Client: The target is a DUF5615 domain-containing protein from unclassified Halobacteriales: MTSELRILCDRSADQRFVDTFERTGWITVIRVEDVLPADAPDRDISEFAEQHDWIVFTEDSDFLNHDHRRGLVRYHPLDNPSPGTVVDALRAIAEAFDDHRDIEQRVPGDWV

The starting design is a 91-residue minibinder: QALRERRLAVLRDNYLEAFVDMLFFFKGNLSLPDIERIIRNLLRILKRGAGLSPAAAEREFVARVEAAPGDDEEEDRDRILEEAREIFRRQ

In silico complex, binder last:
């Protein structure tokens, strides 16, 4: 029943979410700042994510300024969602999309 | 127990895939220190998150890089392995 999501957290993603994703067995999570050079351009990160089926997880701000549309999940910091609620939303999204490159969603949104 | 073992195997395999994909994708834009940081972070995740010994984590990394697809990436594969072996020797 578990769908695997491959989540690439950009620099703005709160560590609370990253920590929770790491403990979630059906999520693979990598934080950009832990694994890529600080000067890696957002465009290259976006191209990597789209070409290799990663979902970018980011705060509801201009992660890429305009161009990343395939495999994107945003949260709004003023909603202050709990990490557990975000994971529940991610599970629903993973089950709803056969091709994770089609995901462009806000969490928790209407998913929970 | 069986669910836990499946979870650990998934984490191990998916982290290997992820980091190796990053090394091949970003190879032209990575300095040697950046490559070292990526490899060290992967080894840390495999050791702490998946419970692999240092030698097992190194073997898993090498095996995944050697299995990387395509003739077009052979030079990059060799370069990555050369850097990794140097890192392993310094540990």
């Amino acid at each position: 029943m578990t769908s695997e999501l491959r989540i690439l957290c950009d620099r703005s993603a709160d560590q609370r979410f990253v920590d929770t994703f790491e403990r979630t067995g059906w999520i693979t999570v990598i934080r950009v700042e832990d694994v890529l050079p600080a000067d890696a351009p957002d465009r290259d990160i976006s191209e990597f994510a789209e070409q290799h089926d990663w979902i970018v997880f980011t705060e509801d701000s201009d992660f890429l300024n305009h161009d990343h549309r395939r495999g994107l999940v945003r949260y709004h910091p003023l909603d202050n969602p709990s990490p557990g609620t975000v994971v529940d939303a991610l599970r629903a999204i993973a089950e709803a999309f056969d091709d994770h490159r089609d995901i462009e969603q806000r969490v928790p949104g209407d998913w929970v | 127990q069986a669910l836990r073992e499946r979870r650990l195997a998934v984490l191990r395999d998916n982290y290997l895939e992820a980091f190796v994909d990053m090394l091949f994708f970003f190879k032209g834009n990575l300095s040697l220190p950046d490559i070292e940081r990526i490899i060290r972070n992967l080894l840390r995740i495999l050791k702490r998150g998946a419970g692999l010994s240092p030698a097992a984590a190194e073997r898993e990394f090498v095996a995944r890089v050697e299995a990387a697809p395509g003739d077009d990436e052979e030079e990059d594969r060799d370069r990555i392995l050369e850097e990794a072996r140097e890192i392993f020797r310094r540990q």

Where do they meet?

Consultant: The target offers a nonpolar patch of I30, V35, L36, F48 and W54, bordered by R6, D34, P37, D44 and H52. Binder helix 1 lies across it, while helix 2 meets target residues 34 to 37. All structures here come from a model, and effects on binding are computed from those interfaces, not measured.

Client: What happens with D21T and L30V in the binder?

Consultant: D21, in helix 1, rests against target F48 and H52, and loop residue L30 touches target P37. The design scores about level with the start, which remains the running best. T21 keeps only the H52 contact and V30 hardly reaches P37, but binder F26 now meets P37, perhaps compensating.

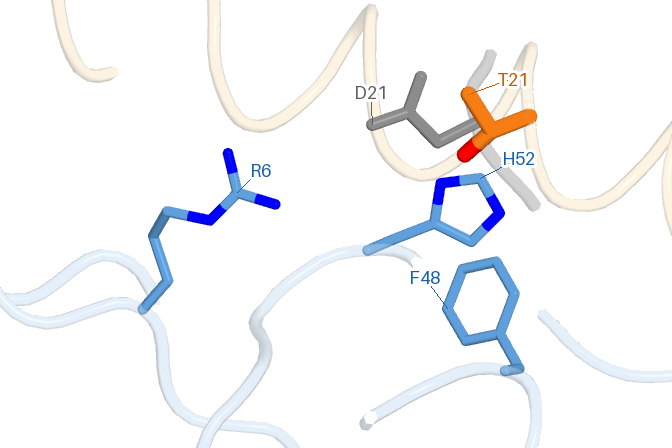
D21T beside target R6, F48 and H52, with the old side chain gray, the new one orange and target residues blue. These views use one predicted model apiece and draw its polar contacts as dashes; some don't hold up in repeat predictions, and the text doesn't count them.

Client: And L11M with D34P?

Consultant: L11, in helix 1, grazes target I27, and binder D34, in helix 2, leans on target P37. The pair is predicted to weaken binding and is dropped. No reliable pose emerges. Proline may disturb helix 2, though the mutations cannot be judged separately.

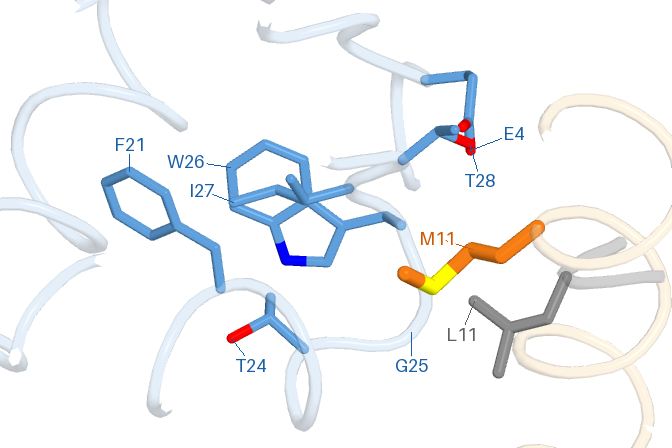
L11M overlaid on the earlier pose, near target W26, I27 and T28.

Client: What about R37W?

Consultant: R37, in helix 2, hydrogen-bonds to the backbone of target D34 and L36. This design ranks far worse than the start. It cannot be placed with confidence, plausibly because a rigid indole cannot reach those backbone groups as flexible arginine does.

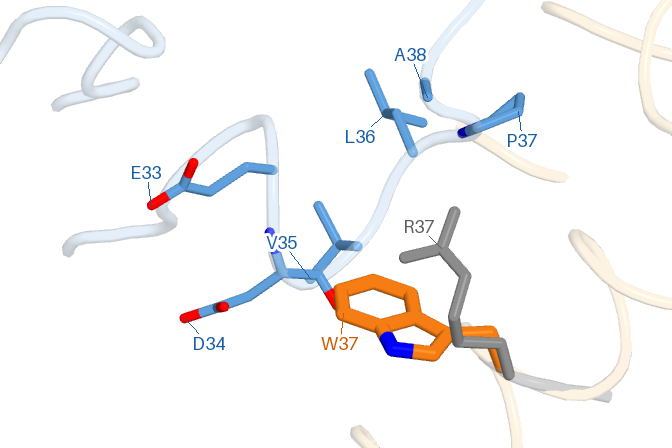
R37W overlaid on the earlier pose, near target D34, L36 and P37.

Client: How does I38A fare?

Consultant: I38, in helix 2, sits against target V35. The mutation is predicted to improve binding, and this design becomes the running best. A38 still touches V35, while binder L30 loses target P37. A smaller side chain may let the helix settle more comfortably, though the contacts alone do not explain the gain.

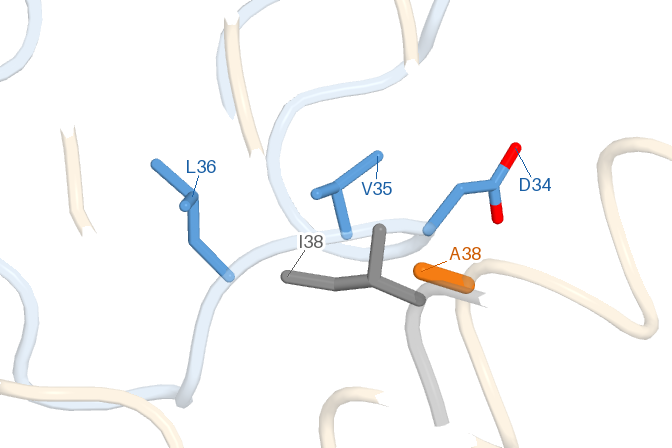
I38A beside target D34, V35 and L36.

Client: What does A38V do?

Consultant: A38 touches target V35 with just a methyl group. Valine scores below it, so alanine stays. V38 makes the same contact, which suggests that size or shape matters: valine and isoleucine are both bulkier and branch close to the backbone, where alanine fits a helix easily.

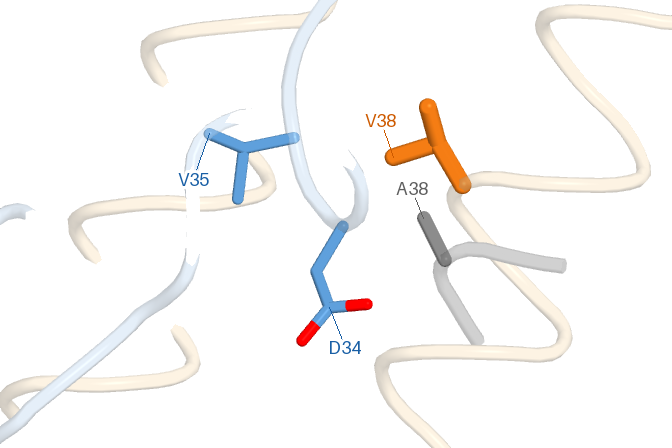
A38V beside target D34 and V35.

Client: And R37K with N41T?

Consultant: In the running best, R37 hydrogen-bonds to the backbone of target E33 and L36, and N41, also in helix 2, to that of target D34. Predicted binding is essentially unchanged, and neither mutation is kept. K37 preserves arginine's bonds and lies against target D34 and V35, T41 only brushes that D34, and binder L30 regains target P37. Another long, flexible hydrogen-bond donor seems adequate at position 37.

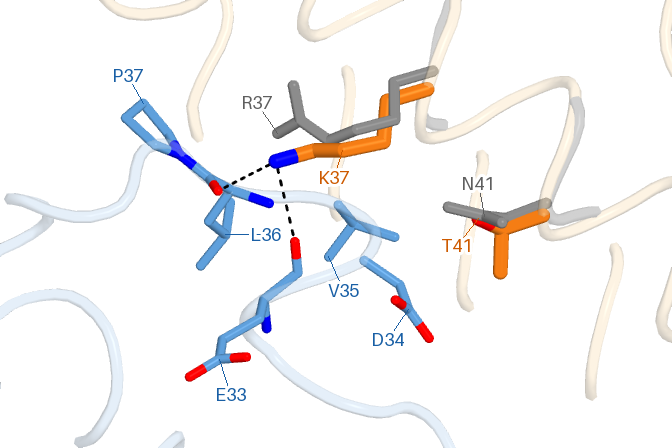
R37K and N41T beside target residues E33 to P37.

Client: What comes of A38K?

Consultant: This replaces the methyl facing target V35. It is predicted to impair binding severely, so A38 stays. No dependable pose results, but a long, charged side chain probably suits this nonpolar spot poorly, in keeping with a preference for small size.

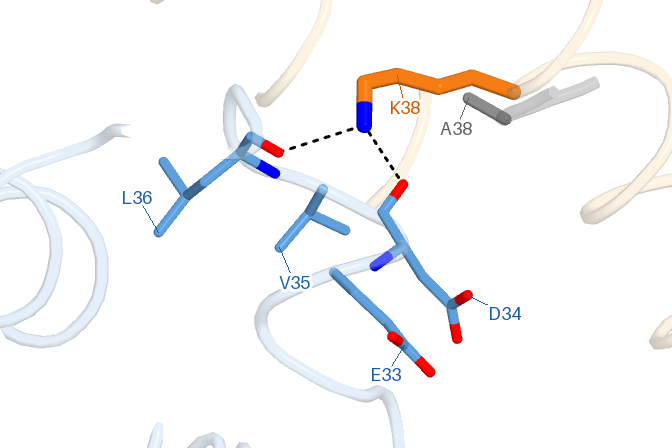
A38K beside target E33, D34, V35 and L36.

Client: How about Y15F with F26M?

Consultant: Both are in helix 1. Y15 contacts target T28 and I30 and hydrogen-bonds to the V29 backbone, while F26 touches target L36, D44 and F48. The design scores far below the running best, and its placement is uncertain. Losing the tyrosine hydroxyl, the ring at 26, or both could be responsible.

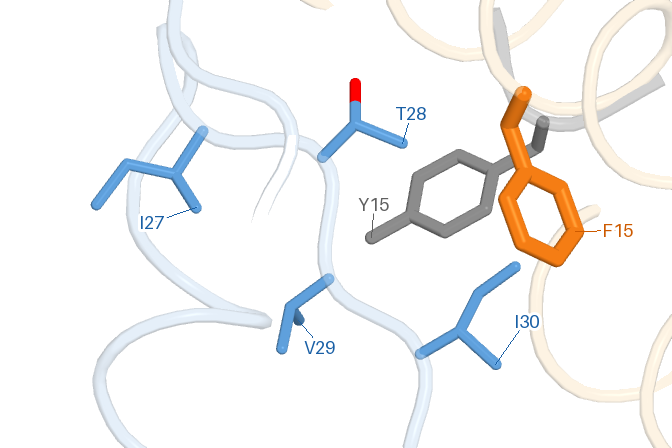
Y15F overlaid on the earlier pose, near target T28, V29 and I30.

Client: And A55E?

Consultant: A55, in helix 3, has no lasting contact with the target. The ranking hardly moves, and the mutation is not kept. E55 makes no stable contact either, which probably explains this, although binder M22 loses its contact with target I30.

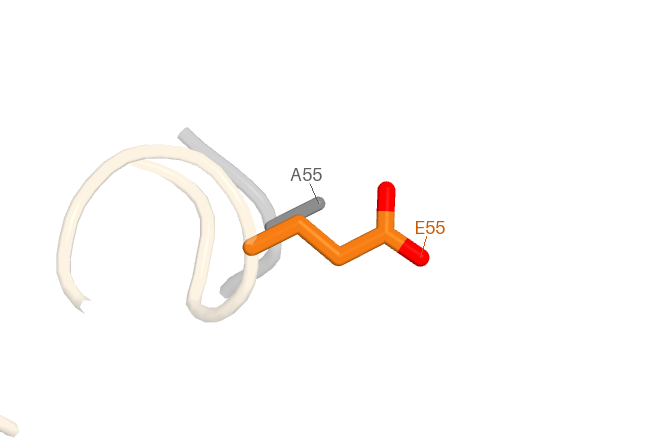
A55E, with no target residue close enough to draw.

Client: What happens with D34Y and R37Y?

Consultant: Binder D34 touches target P37, and R37 bonds to the backbone of target E33 and L36. The two tyrosines rank far worse than the running best. There is no trustworthy pose. The result echoes R37W, suggesting that rings suit position 37 poorly, though Y34 may contribute.

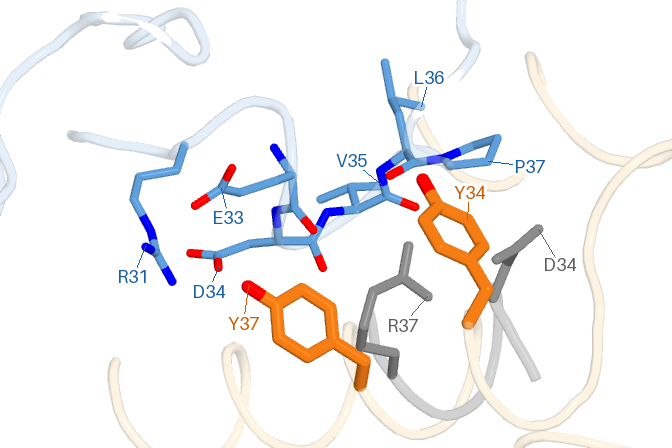
R37Y and D34Y overlaid on the earlier pose, near target E33, L36 and P37.

Client: What about D21L with R48H?

Consultant: D21 touches target F48 and here also hydrogen-bonds to target H52. Binder R48, in helix 2, forms a salt bridge with target E22. Together the mutations are predicted to weaken binding greatly. The new contacts are unresolved, and losing either polar interaction might account for the drop.

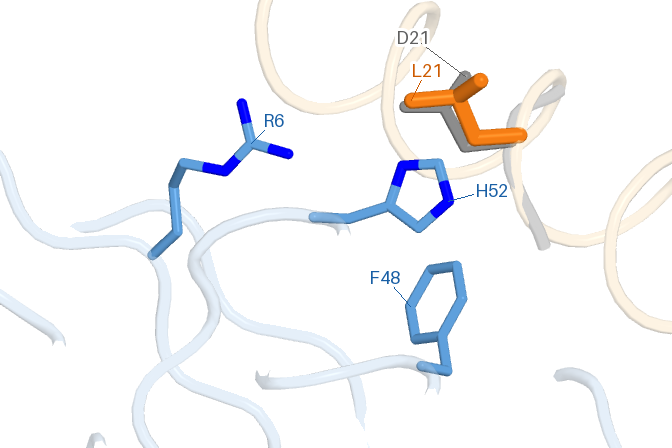
D21L overlaid on the earlier pose, near target R6, F48 and H52.

Client: And F25L with F26R?

Consultant: F25, in helix 1, covers target E47 and F48, and F26 meets target L36, D44 and F48. This design falls far below the running best, with no convincing placement. Removing both rings probably strips away much of the packing around F48, and arginine brings a charge to a partly nonpolar surface.

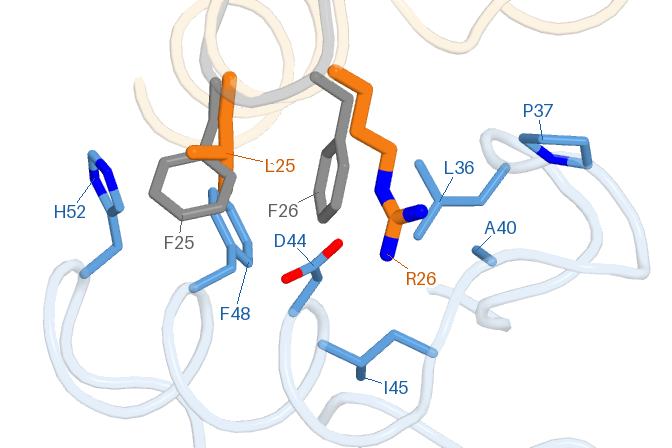
F26R and F25L overlaid on the earlier pose, near target L36, D44 and F48.

Client: How do N14Y and D21Q fare?

Consultant: N14, in helix 1, hydrogen-bonds to target E4 and T28, and D21 engages target F48 and H52. Predicted binding is much weaker, and the pair is discarded. No pose is reliable. Tyrosine may be too large for asparagine's bonding geometry, but the longer glutamine could also be at fault.

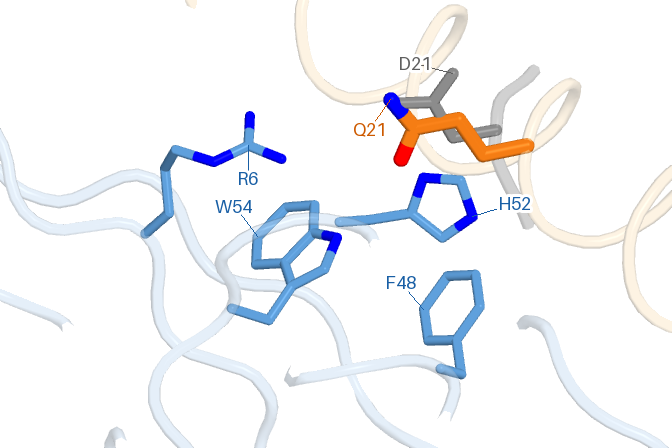
D21Q beside target R6, F48, H52 and W54.

Client: What do E17D and A18W do?

Consultant: In helix 1, E17 forms a salt bridge with target R6, and A18 touches target W54. The design ranks far worse than the running best and cannot be positioned reliably. The shorter aspartate may struggle to reach R6, or tryptophan may overfill the space beside W54.

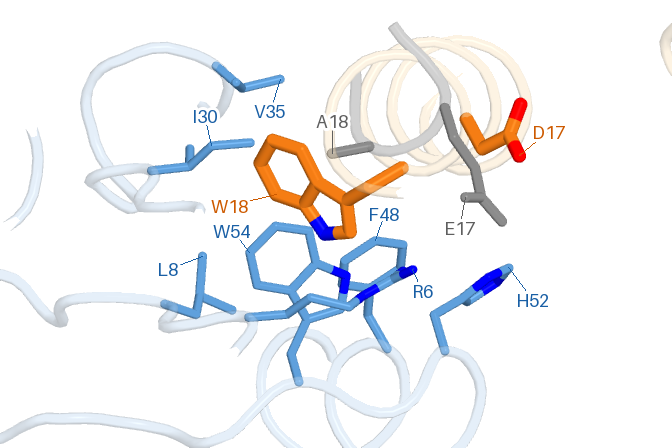
A18W and E17D overlaid on the earlier pose, near target R6, F48 and W54.

Client: And A18L with N29R?

Consultant: A18 touches only target W54, and N29, in the loop after helix 1, skims target P37. The pair is predicted to strengthen binding greatly, and both join I38A in the running best. L18 reaches target I30, V35, F48 and W54, apparently filling a nonpolar hollow for which tryptophan may be too big. R29 forms a salt bridge with target D44. Either mutation, or both, could supply the gain.

Elsewhere, binder R7 gains hydrogen bonds to the backbone of target T24 and I27, and binder L11 meets target T28. Binder M22, F26 and A38 lose touch with target I30, F48 and V35, respectively.

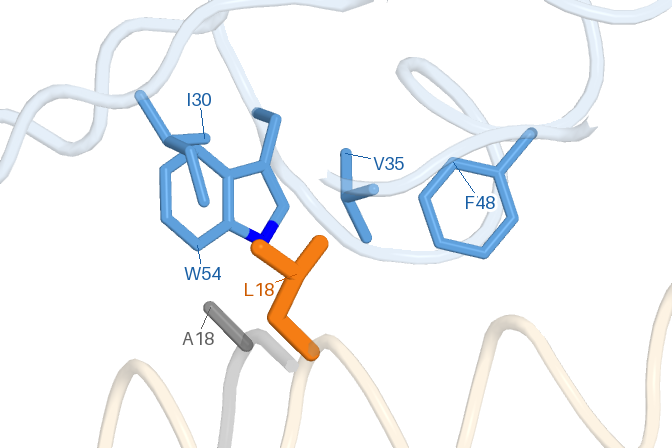
A18L beside target I30, V35, F48 and W54.

Client: What about D21P with R90A?

Consultant: D21 still touches target F48 and bonds to H52, while R90, in helix 4, has no consistent target contact. The design scores below the running best. P21 touches H52 without the hydrogen bond, and A90 stays unengaged. Binder R7, L18 and F25 lose target T24, I30 and Q51, respectively, while binder F19 gains target D34. Such scattered changes suggest that proline distorts helix 1.

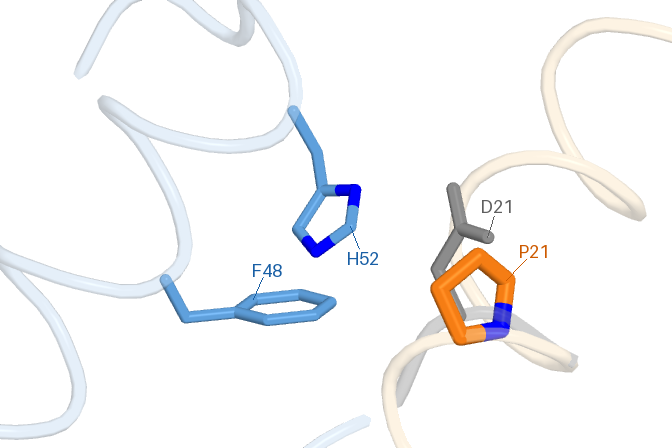
D21P beside target F48 and H52.

Client: How does F25L do alone?

Consultant: F25 now lies against target E47, F48 and Q51. Leucine is predicted to impair binding sharply, so F25 stays. The pose is uncertain, but being nonpolar is apparently insufficient here, and the broad, flat ring may be needed.

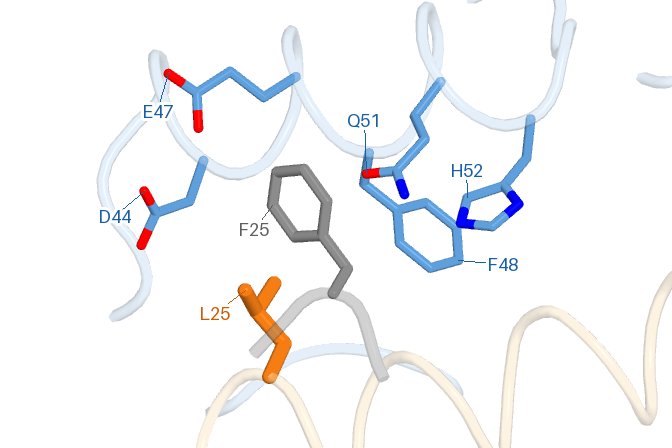
F25L beside target E47, F48 and Q51.

Client: And F25S?

Consultant: This changes the same ring over target E47, F48 and Q51. It too ranks far worse, again without a dependable pose. Small, polar serine presumably covers little of that surface, supporting the case for an aromatic side chain.

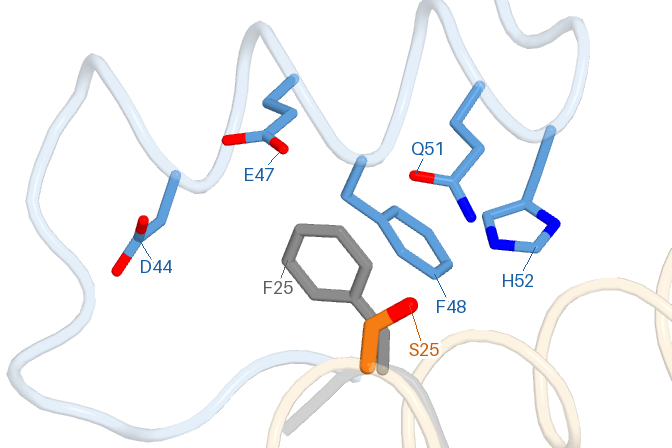
F25S overlaid on the earlier pose, near target E47, F48 and Q51.

Client: What happens with L8R and I80V?

Consultant: Neither L8, in helix 1, nor I80, in helix 4, touches the target consistently. The design scores on a par with the running best and is not adopted. The new residues also stay off the interface, which may explain the tie, although binder R48 gains a salt bridge with target E22.

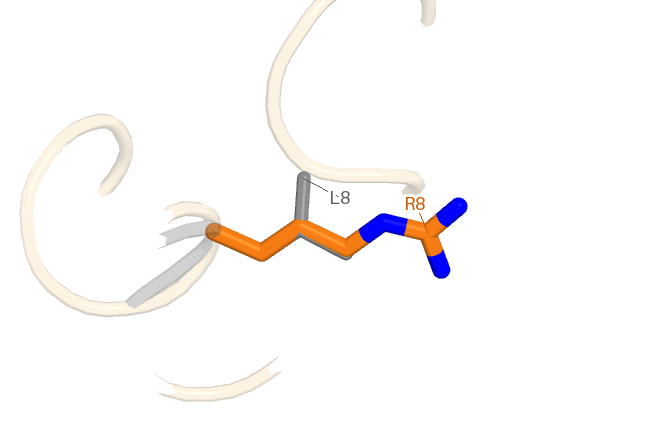
L8R, with no target residue close enough to draw.

Client: Which design is best overall?

Consultant: The one carrying A18L, N29R and I38A, which ranks far better than the start and has a confidently predicted interface: QALRERRLAVLRDNYLELFVDMLFFFKGRLSLPDIERAIRNLLRILKRGAGLSPAAAEREFVARVEAAPGDDEEEDRDRILEEAREIFRRQ

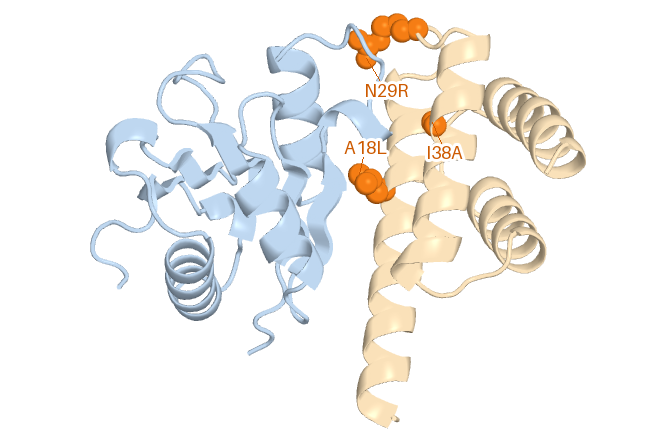
The final complex, with the target pale blue, the binder pale orange and side chains that differ from the start as orange spheres.

Client: So what does this target want from a binder?

Consultant: The predictions favor a helix with a nonpolar face. Binder L18, F19 and M22 cover the target patch around I30, V35 and F48, with a medium-sized aliphatic side chain at 18. Binder F25 and F26 extend that cover, and the evidence for a ring is clearest at 25.

Around this core they favor matched polar groups: binder N14 with target E4 and T28, binder D21 with target H52, and salt bridges from binder E17 and R29 to target R6 and D44. Binder R7, Y15, R37 and N41 bond to the target backbone. Position 37 appears to suit arginine or lysine, and 38 does best with small alanine.

They disfavor larger residues at binder position 38, aromatics at 37, and leucine or serine at 25. Proline in the contacting helices and tryptophan at 18 also look risky, though that evidence comes only from paired mutations.